# Shaping a minibinder against 4-oxalocrotonate tautomerase

A proline just after the initial methionine marks one end of this site on 4-oxalocrotonate tautomerase from Spirochaetota. From there, a target strand runs alongside a helix with a largely nonpolar face. All structures and binding effects described here come from prediction, not from laboratory experiments.

Target sequence: MPVIRISMAPTNAEVKKELIERVTAEAIAVTGVPAIEFTTFIEEYPYDNIGRAGMTMVDYRASLSK

Starting binder, 89 residues: DEFEFEIDDEELEELVEEIMKELMRRLARVLEKLGGKPQKSAFRENEDDYEIVITVKPRKGEGPPEVKLEFSADKDDFERAIKNLREED

The binder's third strand pairs with target Val3, Arg5 and Ser7 through backbone hydrogen bonds. Its first helix lies along the target helix, and its second meets the region around target Thr31. Each variant changes the current lead, initially this starting binder.

## Variant 1

How do Ile19Lys, Leu27Phe, Leu34Phe and Glu70Val affect predicted affinity? It increases, and this variant becomes the current lead.

Both phenylalanines sit in the binder's first helix. Phe27 keeps the leucine's contact with target Val23 and adds Ala27, while Phe34 extends from target Leu19 to Val15 and Glu18. Lys19 retains target Val30 but loses Thr31, and Val70 preserves the backbone bond to target Arg5. The larger rings plausibly cover the helix better, though no change is tested alone.

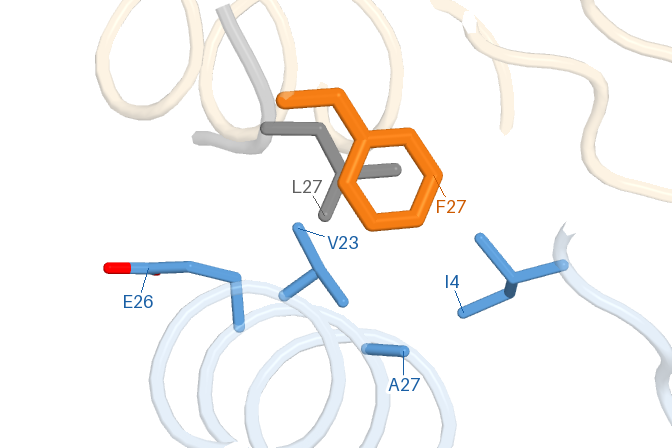
Leu27Phe beside target Ile4, Val23, Glu26 and Ala27, with the old side chain gray, the new one orange and target residues blue. Each close-up shows one of several predicted models, with close polar atoms joined by dashes; only those that persist from model to model count as bonds in the text.

## Variant 2

With Lys19Asn, Pro64Tyr, Ala73Asp and Leu85Glu, is the binder predicted to be stronger or weaker than the current lead? Much weaker.

Asn19 still meets target Val30, and loop residue Tyr64 gains packing and a backbone hydrogen bond with target Tyr47. However, Asp73 gives up target Pro2, and Glu85 loses target Thr31. Putting carboxylates, which favor water, in place of small or greasy contact residues probably outweighs the loop's gain.

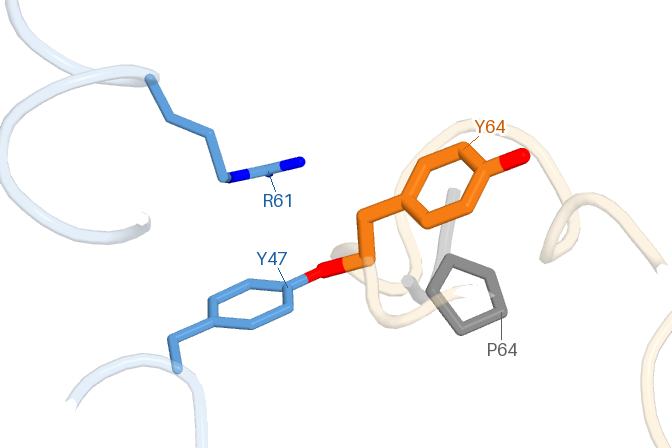
Pro64Tyr with target Tyr47 and Arg61.

## Variant 3

Is it true that Lys19Glu, Phe27Leu, Phe34Leu and Pro58Val would impair recognition of the target? True, predicted recognition suffers.

The restored leucines reach less of the target helix: Leu27 loses Ala27, and Leu34 loses Val15 and Glu18. Glu19 only grazes target Val30 and Thr31, while loop position 58 stays clear of the target. This supports the inference that the aromatic rings help, although Glu19 may share the blame.

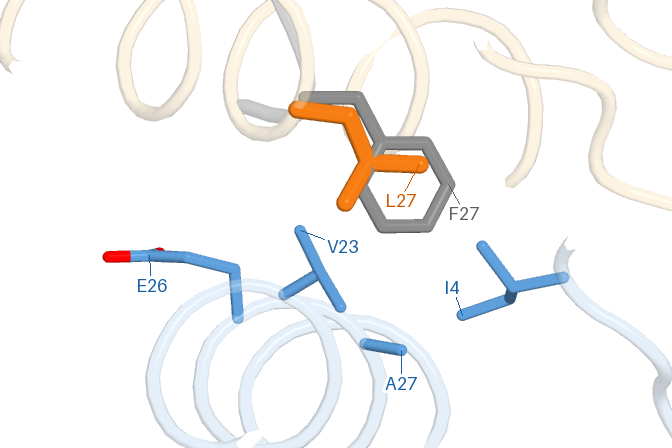
Phe27Leu with target Ile4, Val23, Glu26 and Ala27.

## Variant 4

What happens to predicted binding with Glu22Phe, Phe27Leu, Lys68Arg and Leu69Lys? It gets far weaker, and the model cannot place the binder reliably.

Only the old contacts offer clues. Binder Glu22 meets target Val30, Phe27 covers target Val23 and Ala27, and Lys68 bonds through its backbone to target Ser7. Leu69 rests against target Ile4 and Ile6, so the likeliest problem is a lysine charge entering this nonpolar patch.

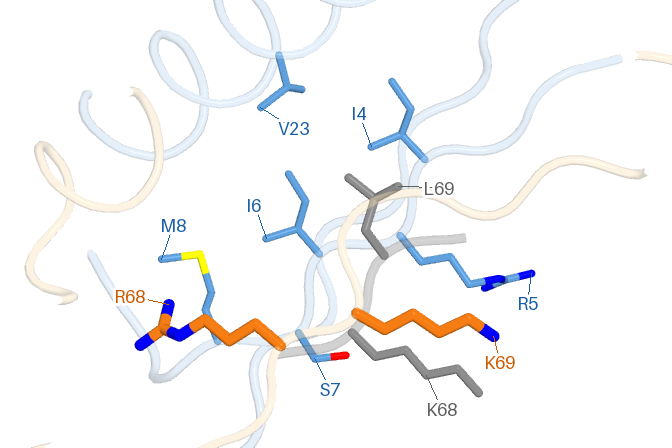
Leu69Lys and Lys68Arg with the target strand from Ile4 to Met8, and target Val23.

## Variant 5

What effect do Val30His, Gly61Phe, Leu69Lys and Leu85Tyr have on modelled affinity? It drops sharply, with no dependable arrangement of the complex.

Lys69 recurs, strengthening the suspicion against it. Yet histidine also replaces a compact valine lying against target Arg22 and Val23, phenylalanine replaces a flexible loop glycine whose backbone bonds to target Tyr60, and tyrosine adds bulk beside target Thr31. Any of these could contribute.

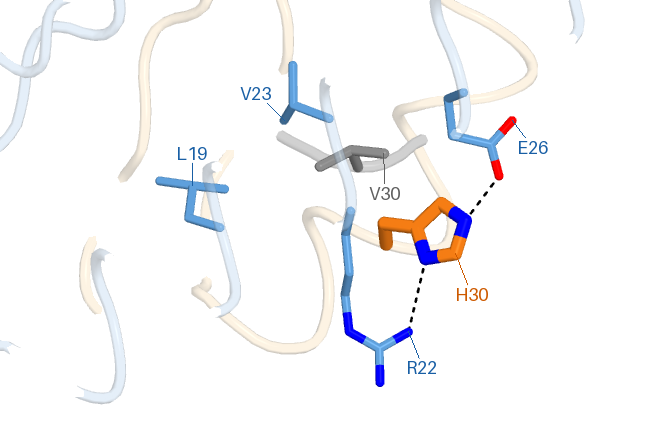
Val30His with target Leu19, Arg22, Val23 and Glu26.

## Variant 6

Do Leu69Phe, Val70Asn, Ile82Thr and Leu85Ile make a stronger or a weaker predicted binder? A weaker one.

Phe69 keeps target Ile4 and Ile6 and adds Val23, and Asn70 retains the backbone bond to target Arg5. In the second helix, Thr82 loses a faint contact with target Thr31, while Ile85 maintains its own. The contacts do not explain the decline well. Asparagine's low preference for strands, or crowding by the ring, may matter.

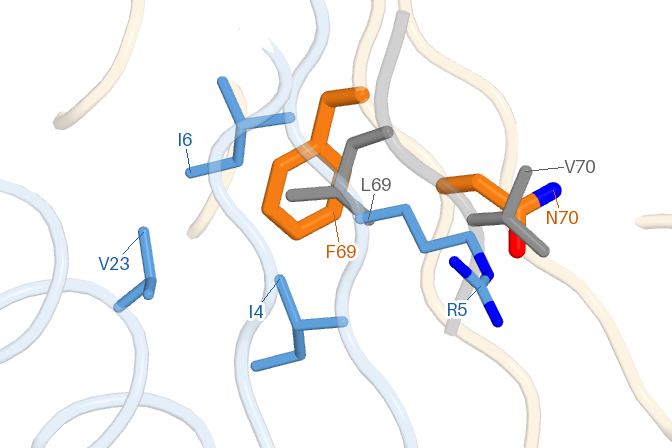
Leu69Phe and Val70Asn with target Ile4, Arg5, Ile6 and Val23.

## Variant 7

Would Val16Lys, Pro58Gly, Glu66Pro and Leu85Met impair recognition? No, predicted recognition stays about steady, and the current lead is kept.

Binder positions 16 and 58 make no lasting target contact before or after, and Pro66 skims target Ser7 and Met8 as the glutamate does. Flexible, nonpolar Met85 spreads from target Thr31 to Val30 and Gly32. It appears tolerated, but the wider contact brings no net benefit here.

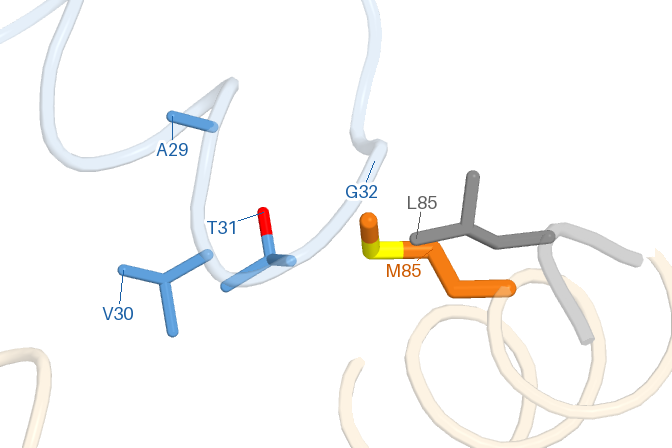
Leu85Met with target Ala29, Val30, Thr31 and Gly32.

## Variant 8

What happens to modelled binding if we go with Lys33Glu, Glu66Lys, Phe78Tyr and Leu85Phe? It gets weaker.

The contacts look favorable and leave the loss unexplained. Glu33 turns a like-charge pairing with target Arg22 into a salt bridge, Tyr78 keeps target Thr31, and Phe85 adds target Val30 and Gly32. Lys66 remains at the fringe of the target strand. Surface salt bridges compete with water, so this one may be worth little.

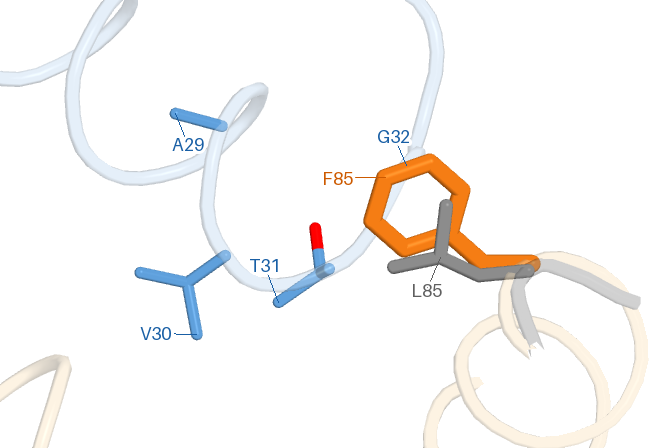
Leu85Phe with target Ala29, Val30, Thr31 and Gly32.

## Variant 9

How does predicted affinity respond to Leu31Ile, Pro65Gln, Leu69Tyr and Leu85Ser? It decreases greatly.

Tyr69 loses the leucine's firm contact with target Ile4 and Ile6, merely brushing the strand. Gln65 gives up the proline's contacts with target Ala9, Ile50 and Met57, and Ile31 loses a light touch on target Leu19. Ser85 trades packing for a hydrogen bond to the backbone of target Thr31, probably poor compensation for so much lost nonpolar contact.

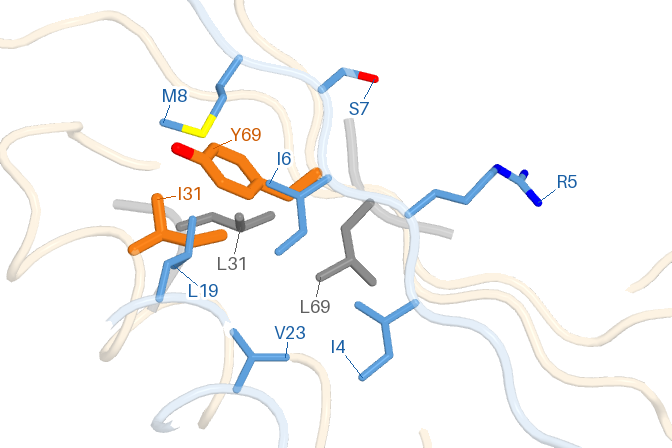
Leu69Tyr and Leu31Ile with the target strand from Ile4 to Met8, and target Leu19 and Val23.

## Variant 10

Is the variant with Glu22Ala, Arg26Gln, Phe78Tyr and Ile82Leu expected to bind more strongly or more weakly than the current lead? Far more weakly.

Binder Arg26 forms a salt bridge with target Glu26 and lies against target Val30. Shorter, neutral glutamine still touches the glutamate but loses both the bridge and the valine. Ala22, Tyr78 and Leu82 keep their predecessors' contacts, making the arginine the leading suspect, though Tyr78 also appears in the weaker variant 8.

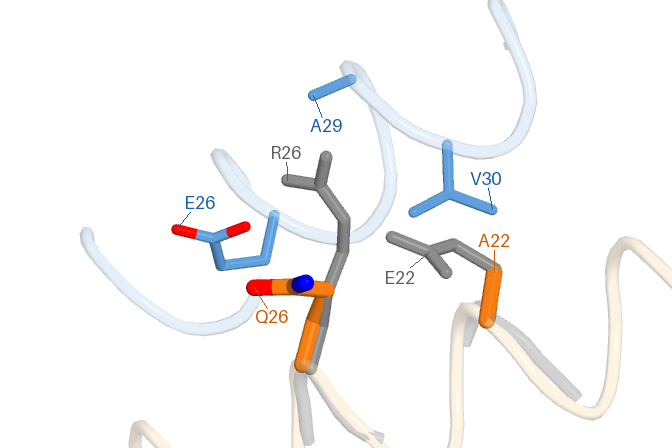
Arg26Gln and Glu22Ala with target Glu26, Ala29 and Val30.

## Variant 11

Is it true that Lys21Glu, Lys33Ser, Glu62Pro and Val67Ile would harm recognition? No, the model finds it about the same, so the current lead stays.

Binder position 21 remains out of contact, and Ile67 meets target Met8 as valine does. Ser33 swaps a like-charge pairing for a hydrogen bond with target Arg22. Pro62 keeps target Leu64 and adds a backbone bond to target Arg61. As in variant 8, relieving the apparent repulsion at position 33 brings no overall gain.

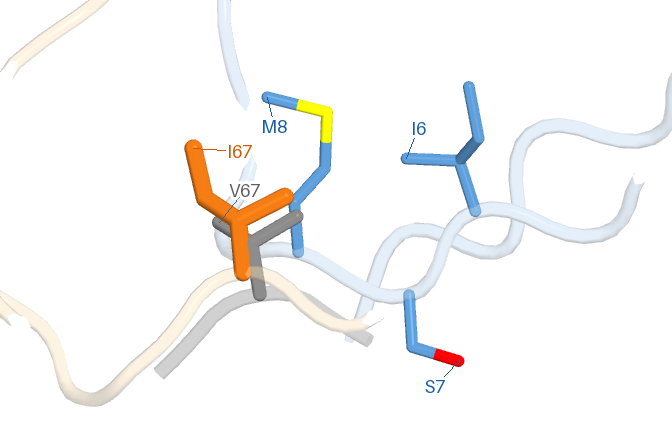
Val67Ile with target Ile6, Ser7 and Met8.

## Variant 12

What becomes of predicted binding with Lys19Arg, Val30Lys, Glu62Asp and Leu69Ile? It weakens drastically, and the binder's placement becomes uncertain.

Lys30 would put a positive charge where valine meets target Arg22 and Val23, suiting neither. Ile69 stays nonpolar but branches closer to the backbone, which might spoil the fit against target Ile4 and Ile6. Arg19 and Asp62 preserve charge at positions touching target Val30 and Leu64, respectively, and seem milder changes.

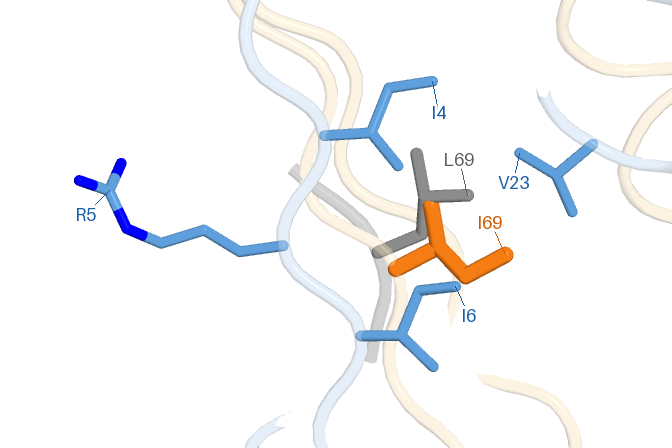
Leu69Ile with target Ile4, Arg5, Ile6 and Val23.

## Variant 13

What do Lys19Ala, Phe27Leu, Ala73Lys and Asp77Gln do to computed affinity? They lower it greatly.

Lys73 keeps target Pro2 and gains a salt bridge with target Glu37. However, Leu27 again loses target Ala27, Ala19 hardly reaches target Val30, and Gln77 loses a slight contact with target Met1. Unchanged binder Val30 also parts from target Val23. Looser packing between the helices probably outweighs the new charge pair.

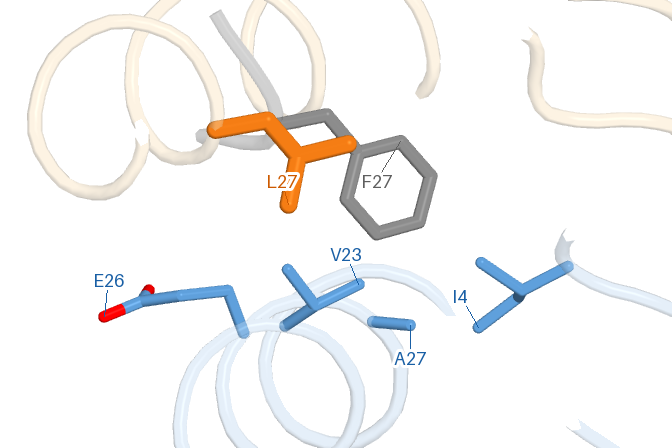
Phe27Leu with target Ile4, Val23, Glu26 and Ala27.

## Variant 14

Which better describes the predicted binder with Lys33Arg, Lys68Tyr, Val70Gln and Phe71Ile, stronger or weaker? Weaker, by a wide margin.

Arg33 gains a salt bridge with target Glu18 but remains near target Arg22. Tyr68 adds a hydrogen bond to target Arg52, and both it and Gln70 keep their backbone pairing. Meanwhile, the smaller Ile71 loses target Pro2, and unchanged Leu69 loses target Ile4. The polar gains apparently cannot offset poorer packing along the strand.

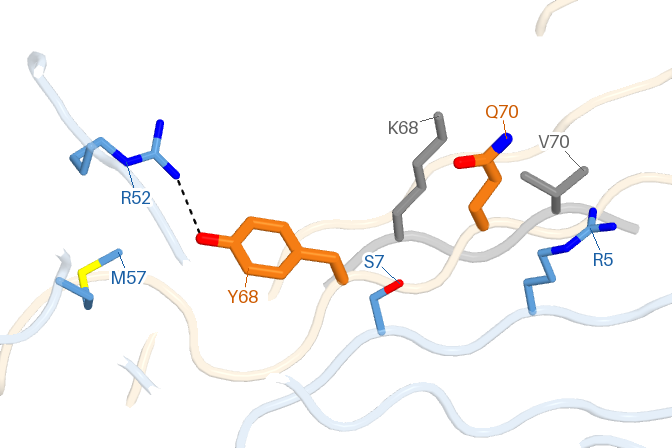
Lys68Tyr and Val70Gln with target Arg5, Ser7, Arg52 and Met57.

## Variant 15

Would Lys19Asp, Val70Glu, Ser72Thr and Ile82Val impair modelled recognition? Yes, they would.

Glu70 and Thr72 retain their backbone bonds to target Arg5 and Val3. Asp19 adds target Thr31, and Val82 only grazes target Thr31 and Val33. Elsewhere, binder Phe27, Val30 and Leu85 lose target Ala27, Val23 and Thr31, respectively, suggesting a shifted fit. Asparagine, glutamine and glutamate at position 70 all accompany declines, so valine's strong preference for strands may help.

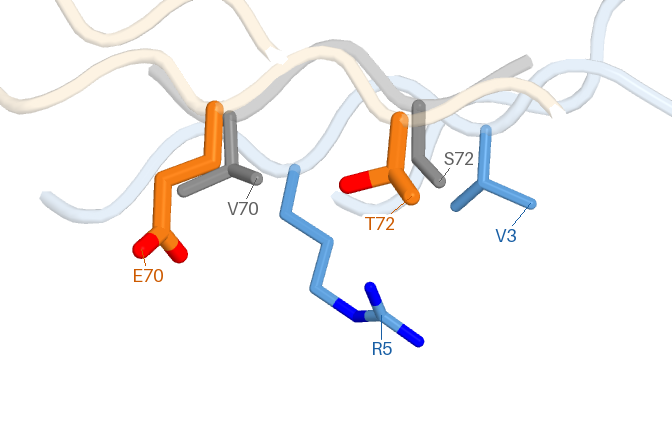
Ser72Thr and Val70Glu with target Val3 and Arg5.

## Variant 16

What happens to predicted binding with Gly63Ala, Pro64Asp, Glu66Ile and Asp77Gln? It improves, and this variant becomes the current lead.

In the loop before the pairing strand, Ile66 settles against target Met8 and Leu19, whereas glutamate only skims Ser7 and Met8. Ala63 meets target Arg61, and Asp64 lightly touches target Ala9. Binder Val67 exchanges its Met8 contact for a backbone bond to target Ser7. Gln77 bonds to the backbone of target Met1, which it does not do in variant 13. Nonpolar packing by Ile66 and extended strand pairing are plausible causes, though neither is isolated.

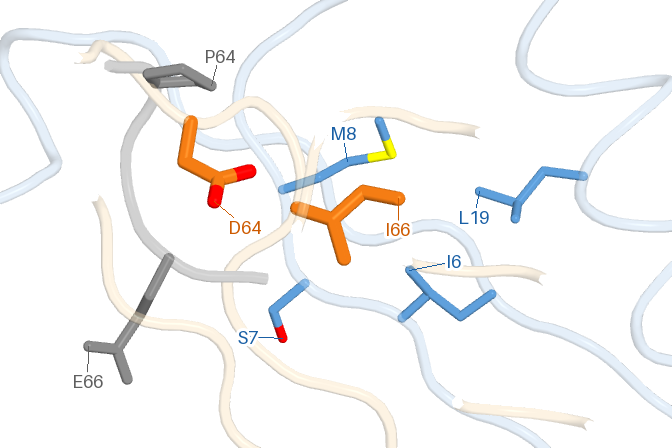
Glu66Ile and Pro64Asp with target Ile6, Ser7, Met8 and Leu19, the old binder overlaid on the new pose.

## The resulting design

The best design is variant 16, which also carries the changes from variant 1. It is predicted to bind better than the starting binder, with a confidently modelled interface.

Its sequence: DEFEFEIDDEELEELVEEKMKELMRRFARVLEKFGGKPQKSAFRENEDDYEIVITVKPRKGEADPIVKLVFSADKDQFERAIKNLREED

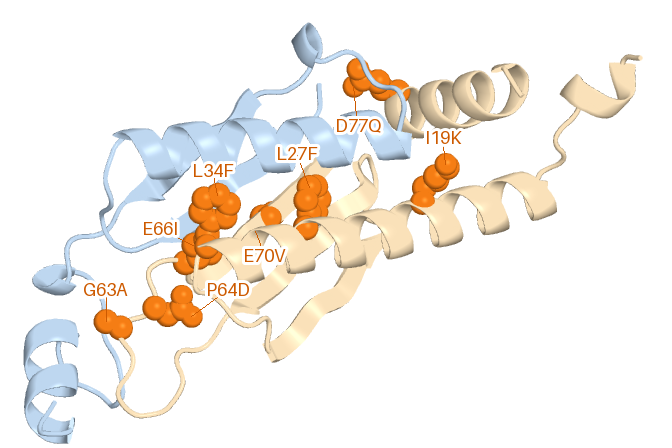
The whole final complex, with the target pale blue, the binder pale orange and side chains that differ from the start as orange spheres.

## What the predictions favor

Because changes come in groups, these preferences are inferences. The predictions favor backbone pairing of binder positions 67, 68, 70 and 72 with target Ser7, Arg5 and Val3, with a strand-favoring valine at 70. Nonpolar side chains cover the adjoining surface: Leu69 against target Ile4 and Ile6, Phe71 against Ile4, and Ile66 against Met8 and Leu19. Every replacement tried for Leu69 accompanies weaker predicted binding.

Along the target helix, they favor aromatic rings at binder positions 27 and 34, a compact valine at 30, and Arg26 paired with target Glu26. Lys19 beside target Val30 is worth keeping, since no variant replacing it fares as well. Near target Thr31, they favor binder Phe78, Ile82 and leucine or methionine at 85.

The changes to avoid are charged or bulky polar side chains at binder positions 30 and 69, smaller replacements for the interface phenylalanines, and new salt bridges or hydrogen bonds gained at the cost of nonpolar packing.